# Mutating a minibinder against a UspA-family protein

The target is a nucleotide-binding universal stress protein of the UspA family, from Actinomycetes. The site comprises its last strand and tail, a neighbouring helix and the N-terminal loop.

Target sequence: MPAGPFHRILVGWDASPAAHTALVTALSLADGQGTVIARAVLTPPEHAETRGEQRRDMEAQRDWLEDQFTRSVHTAPTRGAHVRLEWGEHTDVPDDLRTCATDHGCDLVVVGRHGEDSRLRIAGLGPVARAMVQDTDLPVLLVSATATR

Starting 64-residue minibinder: NDDDIEVVVDVVGNIVTVTITAGDDDDDDDGITVEFILYFPYSKKNRSLLLRMIASILRLAANN

Structure prediction before any mutation:
Amino acid sequence: MPAGPFHRILVGWDASPAAHTALVTALSLADGQGTVIARAVLTPPEHAETRGEQRRDMEAQRDWLEDQFTRSVHTAPTRGAHVRLEWGEHTDVPDDLRTCATDHGCDLVVVGRHGEDSRLRIAGLGPVARAMVQDTDLPVLLVSATATR
Amino acid sequence: NDDDIEVVVDVVGNIVTVTITAGDDDDDDDGITVEFILYFPYSKKNRSLLLRMIASILRLAANN
């Protein structure tokens, strides 16, 4: 397999169809000794009844995101790049992603054009994608999930 | 071409859009479109890197 042009790629991970496509794309864009970091940002629910409910909800979300990540990696074509999932807990998803990219020395950020809230916006960029392209000092690749094969 | 794959590359300023379409007729209910939109900030704009990205995306789209 020809090596891709990027050494360390951050993928915004919310287990959406676009995020699955973004992960597969990032794996093909990484060089053979590169790293792909999927970053899942957990946001505390603002209307949880108790702190115990908040923790249980976040643990279930984490388990779902990890399960979907594992499935996505197993369906991707074989590559040489290392791939791992990382967690963030932040109310500002784009800021968490930017900080993570800087801390790891990433040279590309890949996110879905629409996130898990795509049902609320049908055209244009989702809020995470918009913020990333406006404020990130790295190349940003947006990927749309448009069909199944 | 065997798969009727169409690729459109559009460059407007610091935005590059690569659209890959397979299954291209209005009789084809299995049409698939994948869109890649690349934003380069001014400080990171690099023509050589852009071309390598496009080439890698095209290889991803091609059947092996």

Initially, the binder's third strand paired with the target backbone at Val140, Leu142 and Ser144, while its helix covered target residues including Phe6, Thr25 and Leu29. All structures and binding outcomes here were computed rather than measured. Each mutant was built on the best design so far.

## P41L + L60S

With P41L + L60S, predicted binding deteriorated relative to the starting design. Binder loop residue Pro41 had rested against target Asp137, Leu138 and Pro139, and binder helix residue Leu60 against target Thr25 and Ser28. The mutant could not be placed reliably, so its contacts were unknown.

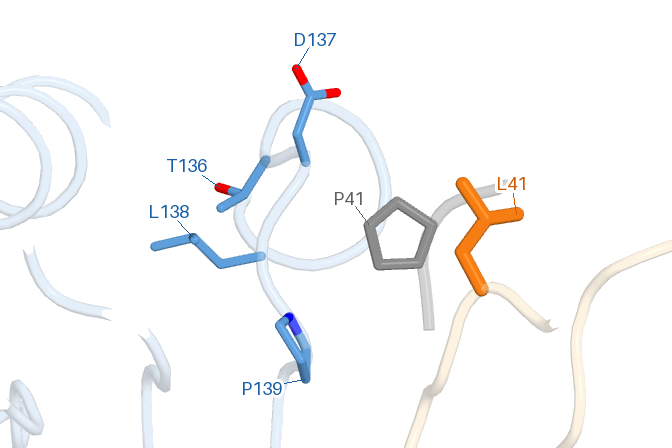
P41L (old side chain gray, new orange) is shown with target Thr136 to Pro139 (blue). In every panel, a dashed line is a polar contact in that particular model; the text follows the consensus of the predictions, so the two can differ.

## I37F + I57K + R59Y

Upon I37F + I57K + R59Y, the complex was predicted to form less readily. Binder Ile37 had met target Arg113 and Leu142, while binder Ile57 grazed target Leu29 and binder Arg59 lay on target Pro2. Lysine may have been unwelcome beside a hydrophobic leucine, but no dependable arrangement emerged to confirm this.

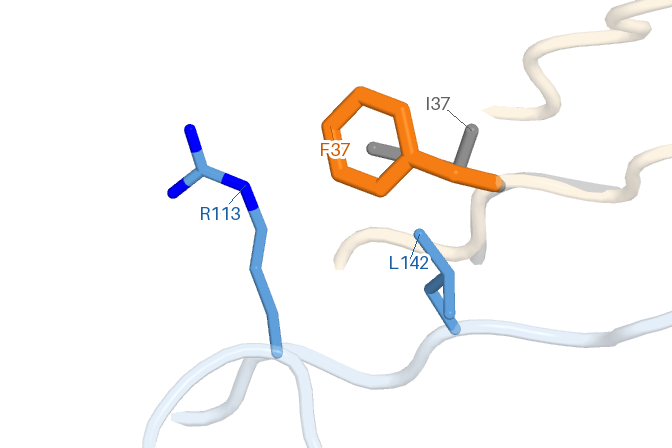
I37F is shown with target Arg113 and Leu142.

## I32W + R59F

In the models, I32W + R59F seemed to bind about as strongly as the starting design, and it was not kept. The aromatic rings met the same target residues as their predecessors, Ala147 and Pro2 respectively, so the added bulk found no new partners.

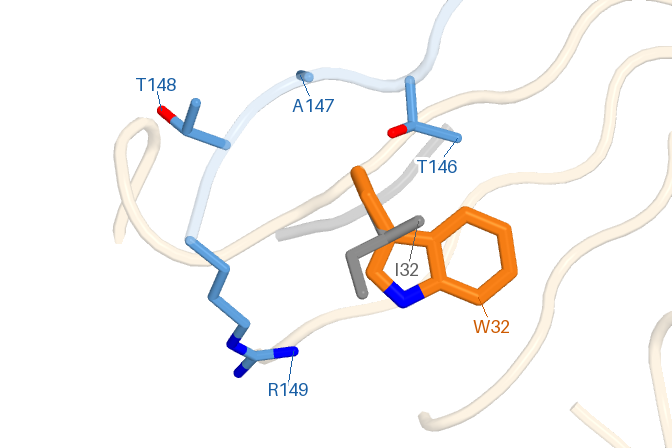
I32W is shown with target Thr146 to Arg149.

## Y39F

Y39F made no appreciable difference to predicted binding and was set aside. Without its hydroxyl, this binder strand residue still contacted target Val133 and hydrogen-bonded through its backbone to target Val140, although it no longer leaned on target Leu142.

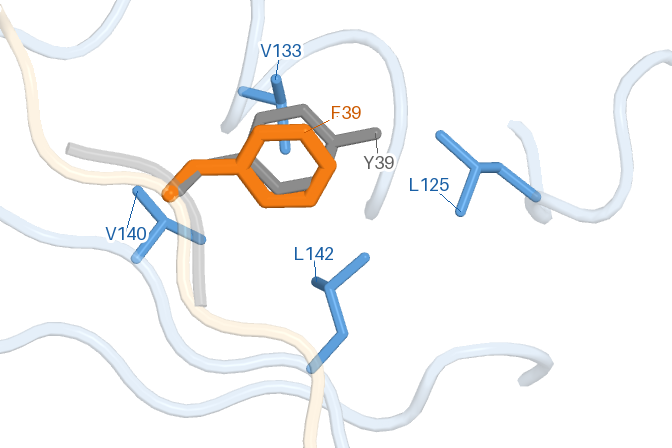
Y39F is shown with target Val133, Val140 and Leu142.

## G31V + F40M

What G31V + F40M did to predicted binding was strengthen it, giving a new best design so far. Binder Gly31 had only brushed target Ala147, whereas valine formed a backbone hydrogen bond with target Thr148. Valine favors strands and may have extended the pairing, though it was not tested alone. Binder Met40 inherited phenylalanine's contact with target Pro139.

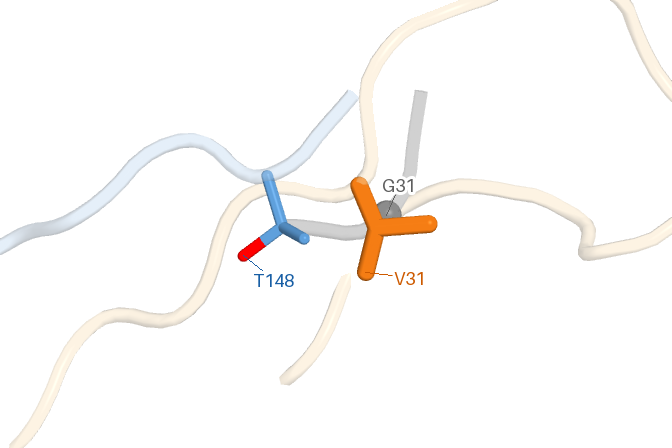
G31V is shown with target Thr148.

## I32Q + I37Y + R59W

Once I32Q + I37Y + R59W was introduced, the design became a weaker predicted binder. Binder Gln32 lost isoleucine's light touch on the target tail, binder Tyr37 added contact with target Leu142, and binder Trp59 stayed on target Pro2. Backbone bonds to target Thr146 and Thr148 disappeared, as did the salt bridge from binder Glu35 to target Arg113, suggesting a loosened strand.

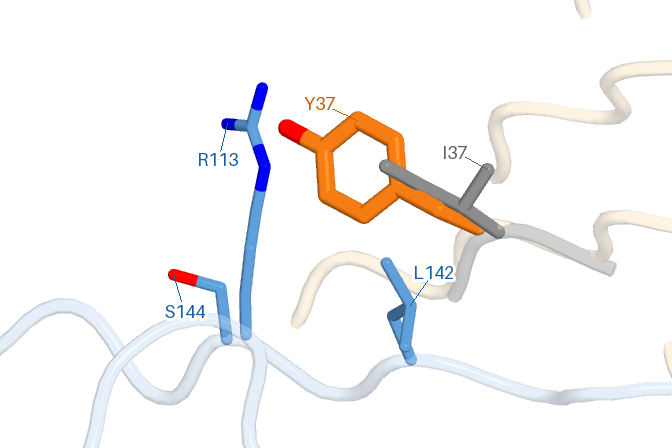
I37Y is shown with target Arg113, Leu142 and Ser144.

## D29G + D30W + V34T

With D29G + D30W + V34T, computed binding improved over the best design so far, and all three were carried forward. Binder Trp30 lay against target Ala147, Thr148 and Arg149, where aspartate had made only glancing contact. Its broad ring plausibly gave the tail a surface to rest on. Binder Gly29 and Thr34 touched the target only lightly, but may also have contributed.

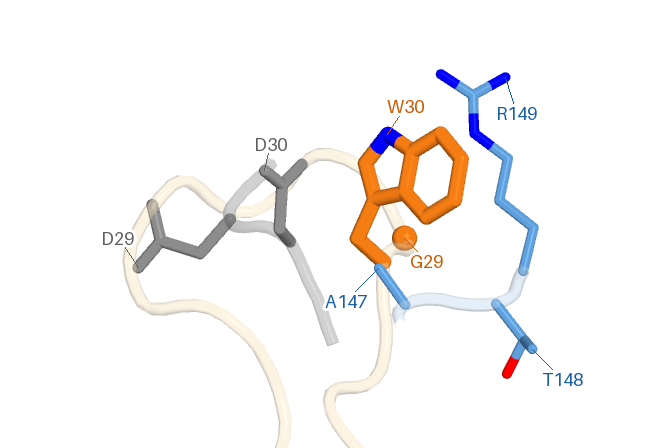
D30W and D29G are shown with target Ala147, Thr148 and Arg149.

## G29N + L38M

Upon G29N + L38M, the complex was expected to form less readily. Binder Asn29, like glycine, merely skimmed the target tail. Binder Leu38 had sat against target Leu141, which methionine hardly reached, perhaps because a branched side chain fits better there. Nearby, binder Pro41 lost its hold on target Leu138 and Pro139.

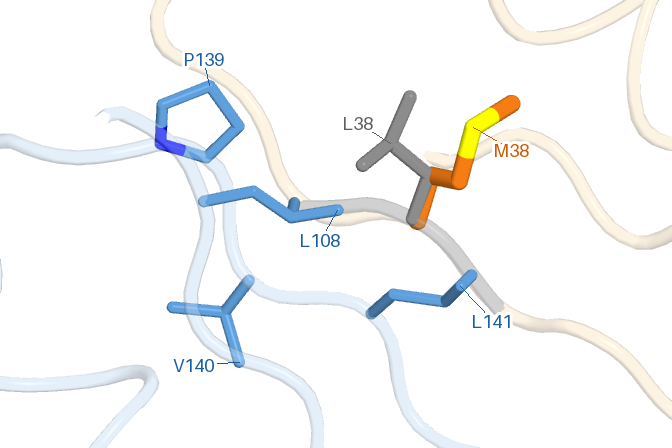
L38M is shown with target Leu108 and Pro139 to Leu141.

## L60R

The L60R mutant appeared, in prediction, to bind far less strongly than the best design so far. Binder Leu60 had nestled against Val24, Thr25 and Ser28 of the target helix, whereas arginine went to target Met1 and Pro2. Binder Leu49 and Arg52 also lost interactions with the target's N-terminal loop, suggesting that the long, charged side chain shifted the binder helix.

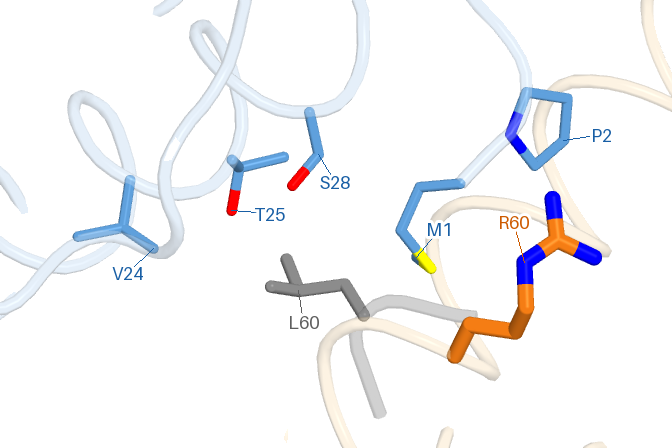
L60R is shown with target Met1, Pro2, Val24, Thr25 and Ser28.

## Y39F on the updated design

This time Y39F made predicted binding weaker. Phenylalanine kept tyrosine's interactions with target Val133, Val140 and Leu142, so the contacts did not explain the decline.

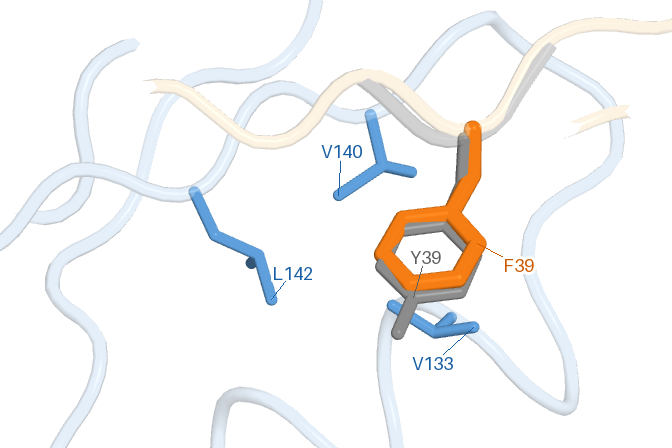
Y39F is shown with target Val133, Val140 and Leu142.

## F36Y + Y39F + R59Y

The effect of F36Y + Y39F + R59Y was to strengthen modelled binding, and the set was kept. Binder Tyr36 still met target Thr25 and Val143, and binder Phe39 retained its partners. Binder Tyr59 covered target Met1 as well as Pro2, while binder Leu60 slipped off target Thr25. Since Y39F alone had not helped, the gain probably involved one or both new tyrosines.

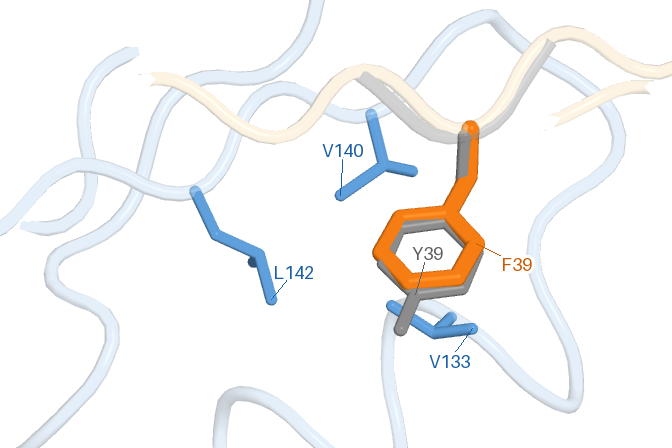
Y39F is shown in this combination with target Val133, Val140 and Leu142.

## A22V + W30G + L38A

Once A22V + W30G + L38A was in place, the design was predicted to be a weaker binder. Binder position 22 had no lasting target contact before or after. Binder Gly30 surrendered most of tryptophan's contact with the target tail, and binder Ala38 scarcely reached target Leu141. Either truncation could have cost useful buried surface.

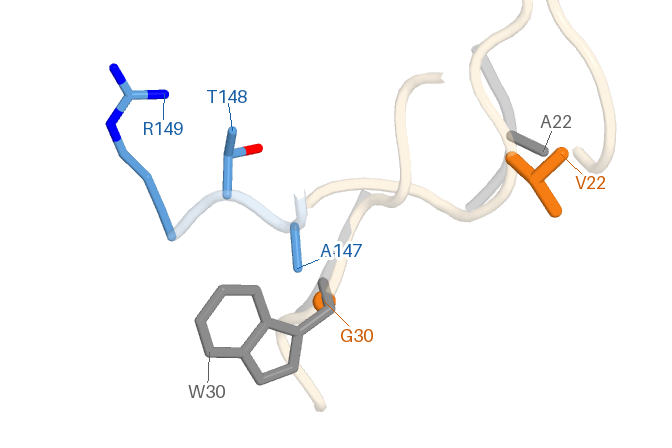
W30G and A22V are shown with target Ala147, Thr148 and Arg149.

## G29W + M53Y + Y59I

With G29W + M53Y + Y59I, predicted binding fell below that of the best design so far. Binder Trp29 gained contact with target Arg149, but binder Ile59 left target Pro2 and only grazed Met1. Binder Tyr53 kept target Phe6 while exchanging Leu29 for Pro5, and binder Leu49 lost target Pro5 and Phe6. The rigid ring may have fitted less well than flexible methionine.

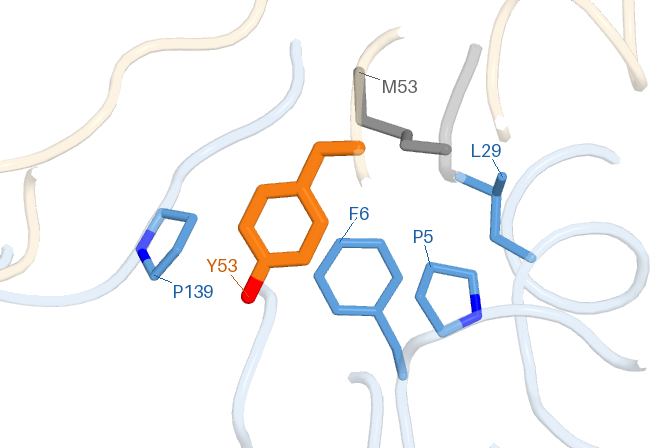
M53Y is shown with target Pro5, Phe6, Leu29 and Pro139.

## I57L

Upon I57L, the complex was predicted to form more readily, and the mutation was kept. In the binder helix, leucine settled against target Leu29, which isoleucine had only brushed. Binder Tyr36 also gained target Leu141, and binder Leu60 gained target Val24 and Pro77. Moving the side-chain branch outward apparently seated the helix better.

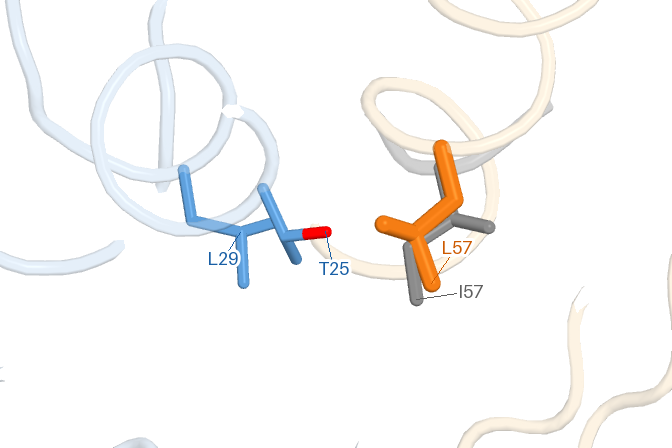
I57L is shown with target Thr25 and Leu29.

## W30G + L38A + L58K

As modelled, W30G + L38A + L58K seemed to bind less strongly than the best design so far. Binder position 58 stayed out of the interface. Binder Gly30 released the target tail, backbone bonds to target Thr146 and Thr148 vanished, and binder Ala38 again looked too short to cover target Leu141.

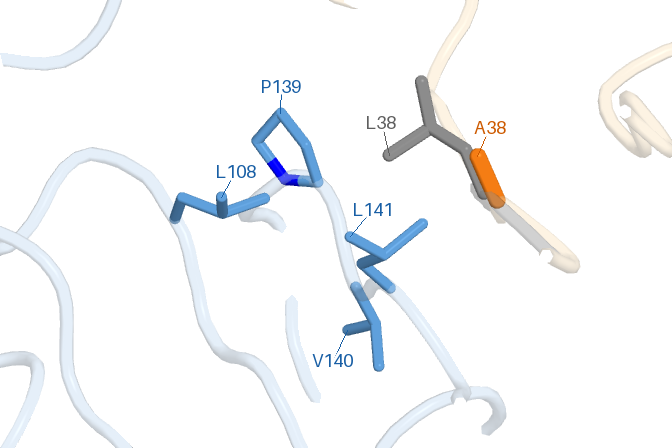
L38A is shown with target Leu108 and Pro139 to Leu141.

## W30G + I32L + L38A

W30G + I32L + L38A made predicted binding much weaker. The truncations again gave up contact with the target's tail and Leu141, and binder Leu32 only skimmed target Ala147, where isoleucine had sat closely. Isoleucine's beta-branching may suit this strand better.

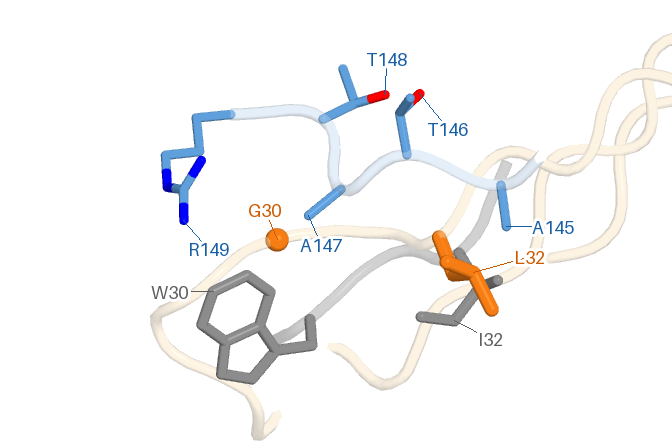
I32L and W30G are shown with target Ala145 to Arg149.

## I32L + L38A

What I32L + L38A did to computed binding was weaken it greatly. Close contact with target Ala147 and Leu141 faded at the mutated positions, and binder Leu60 lost target Val24 and Pro77. Keeping binder Trp30 thus did not prevent a large loss. The milder declines of L38A mutants retaining Ile32 suggested that I32L added harm, though neither mutation was tested alone.

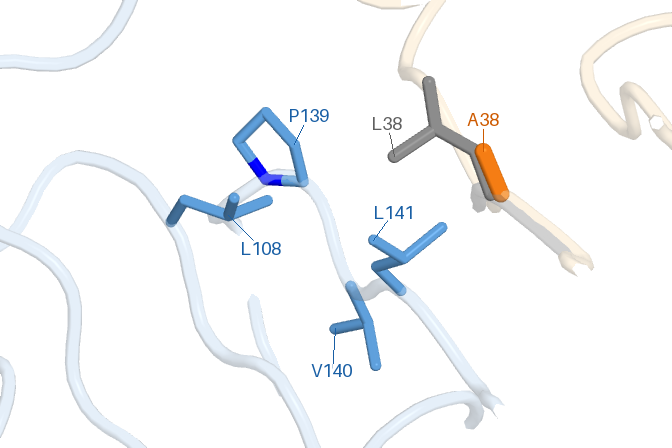
L38A is shown with target Leu108 and Pro139 to Leu141.

## The final design and what the target favors

The best design overall carried D29G + D30W + G31V + V34T + F36Y + Y39F + F40M + I57L + R59Y and was predicted to bind far better than the start, with a confidently modelled interface.

Final sequence: NDDDIEVVVDVVGNIVTVTITAGDDDDDGWVITTEYILFMPYSKKNRSLLLRMIASLLYLAANN

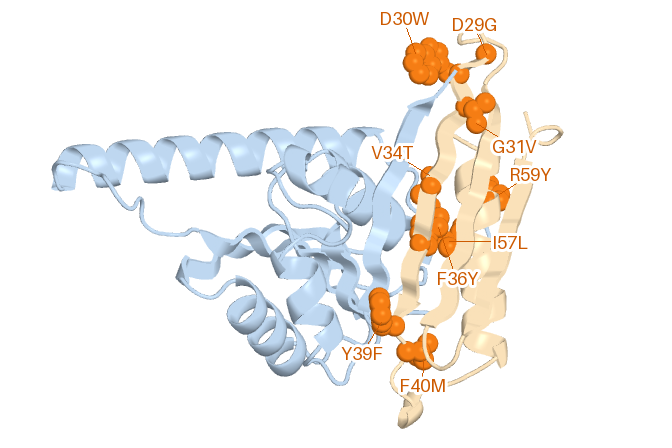
The final complex is shown with the target pale blue, the binder pale orange and the mutated side chains as orange spheres.

The predictions favored a binder strand paired along target Val140 to Thr148. On that strand, they favored a large aromatic at position 30 for the target tail, beta-branched hydrophobics at 31 and 32, and leucine at 38 against target Leu141. The best design also had aromatics at 36 and 39, and retained the salt bridge from binder Glu35 to target Arg113 and binder Pro41 against the target loop.

On the binder helix, they favored methionine at 53 and leucine at 57 around target Phe6 and Leu29, with leucine at 60 against the target helix. Tyrosine at 59 covered the target's N-terminus, though its own contribution was unresolved. They disfavored arginine at 60 most clearly, along with combinations that replaced binder Leu38, stripped Trp30 to glycine, put leucine or glutamine at 32, or put tyrosine at 53.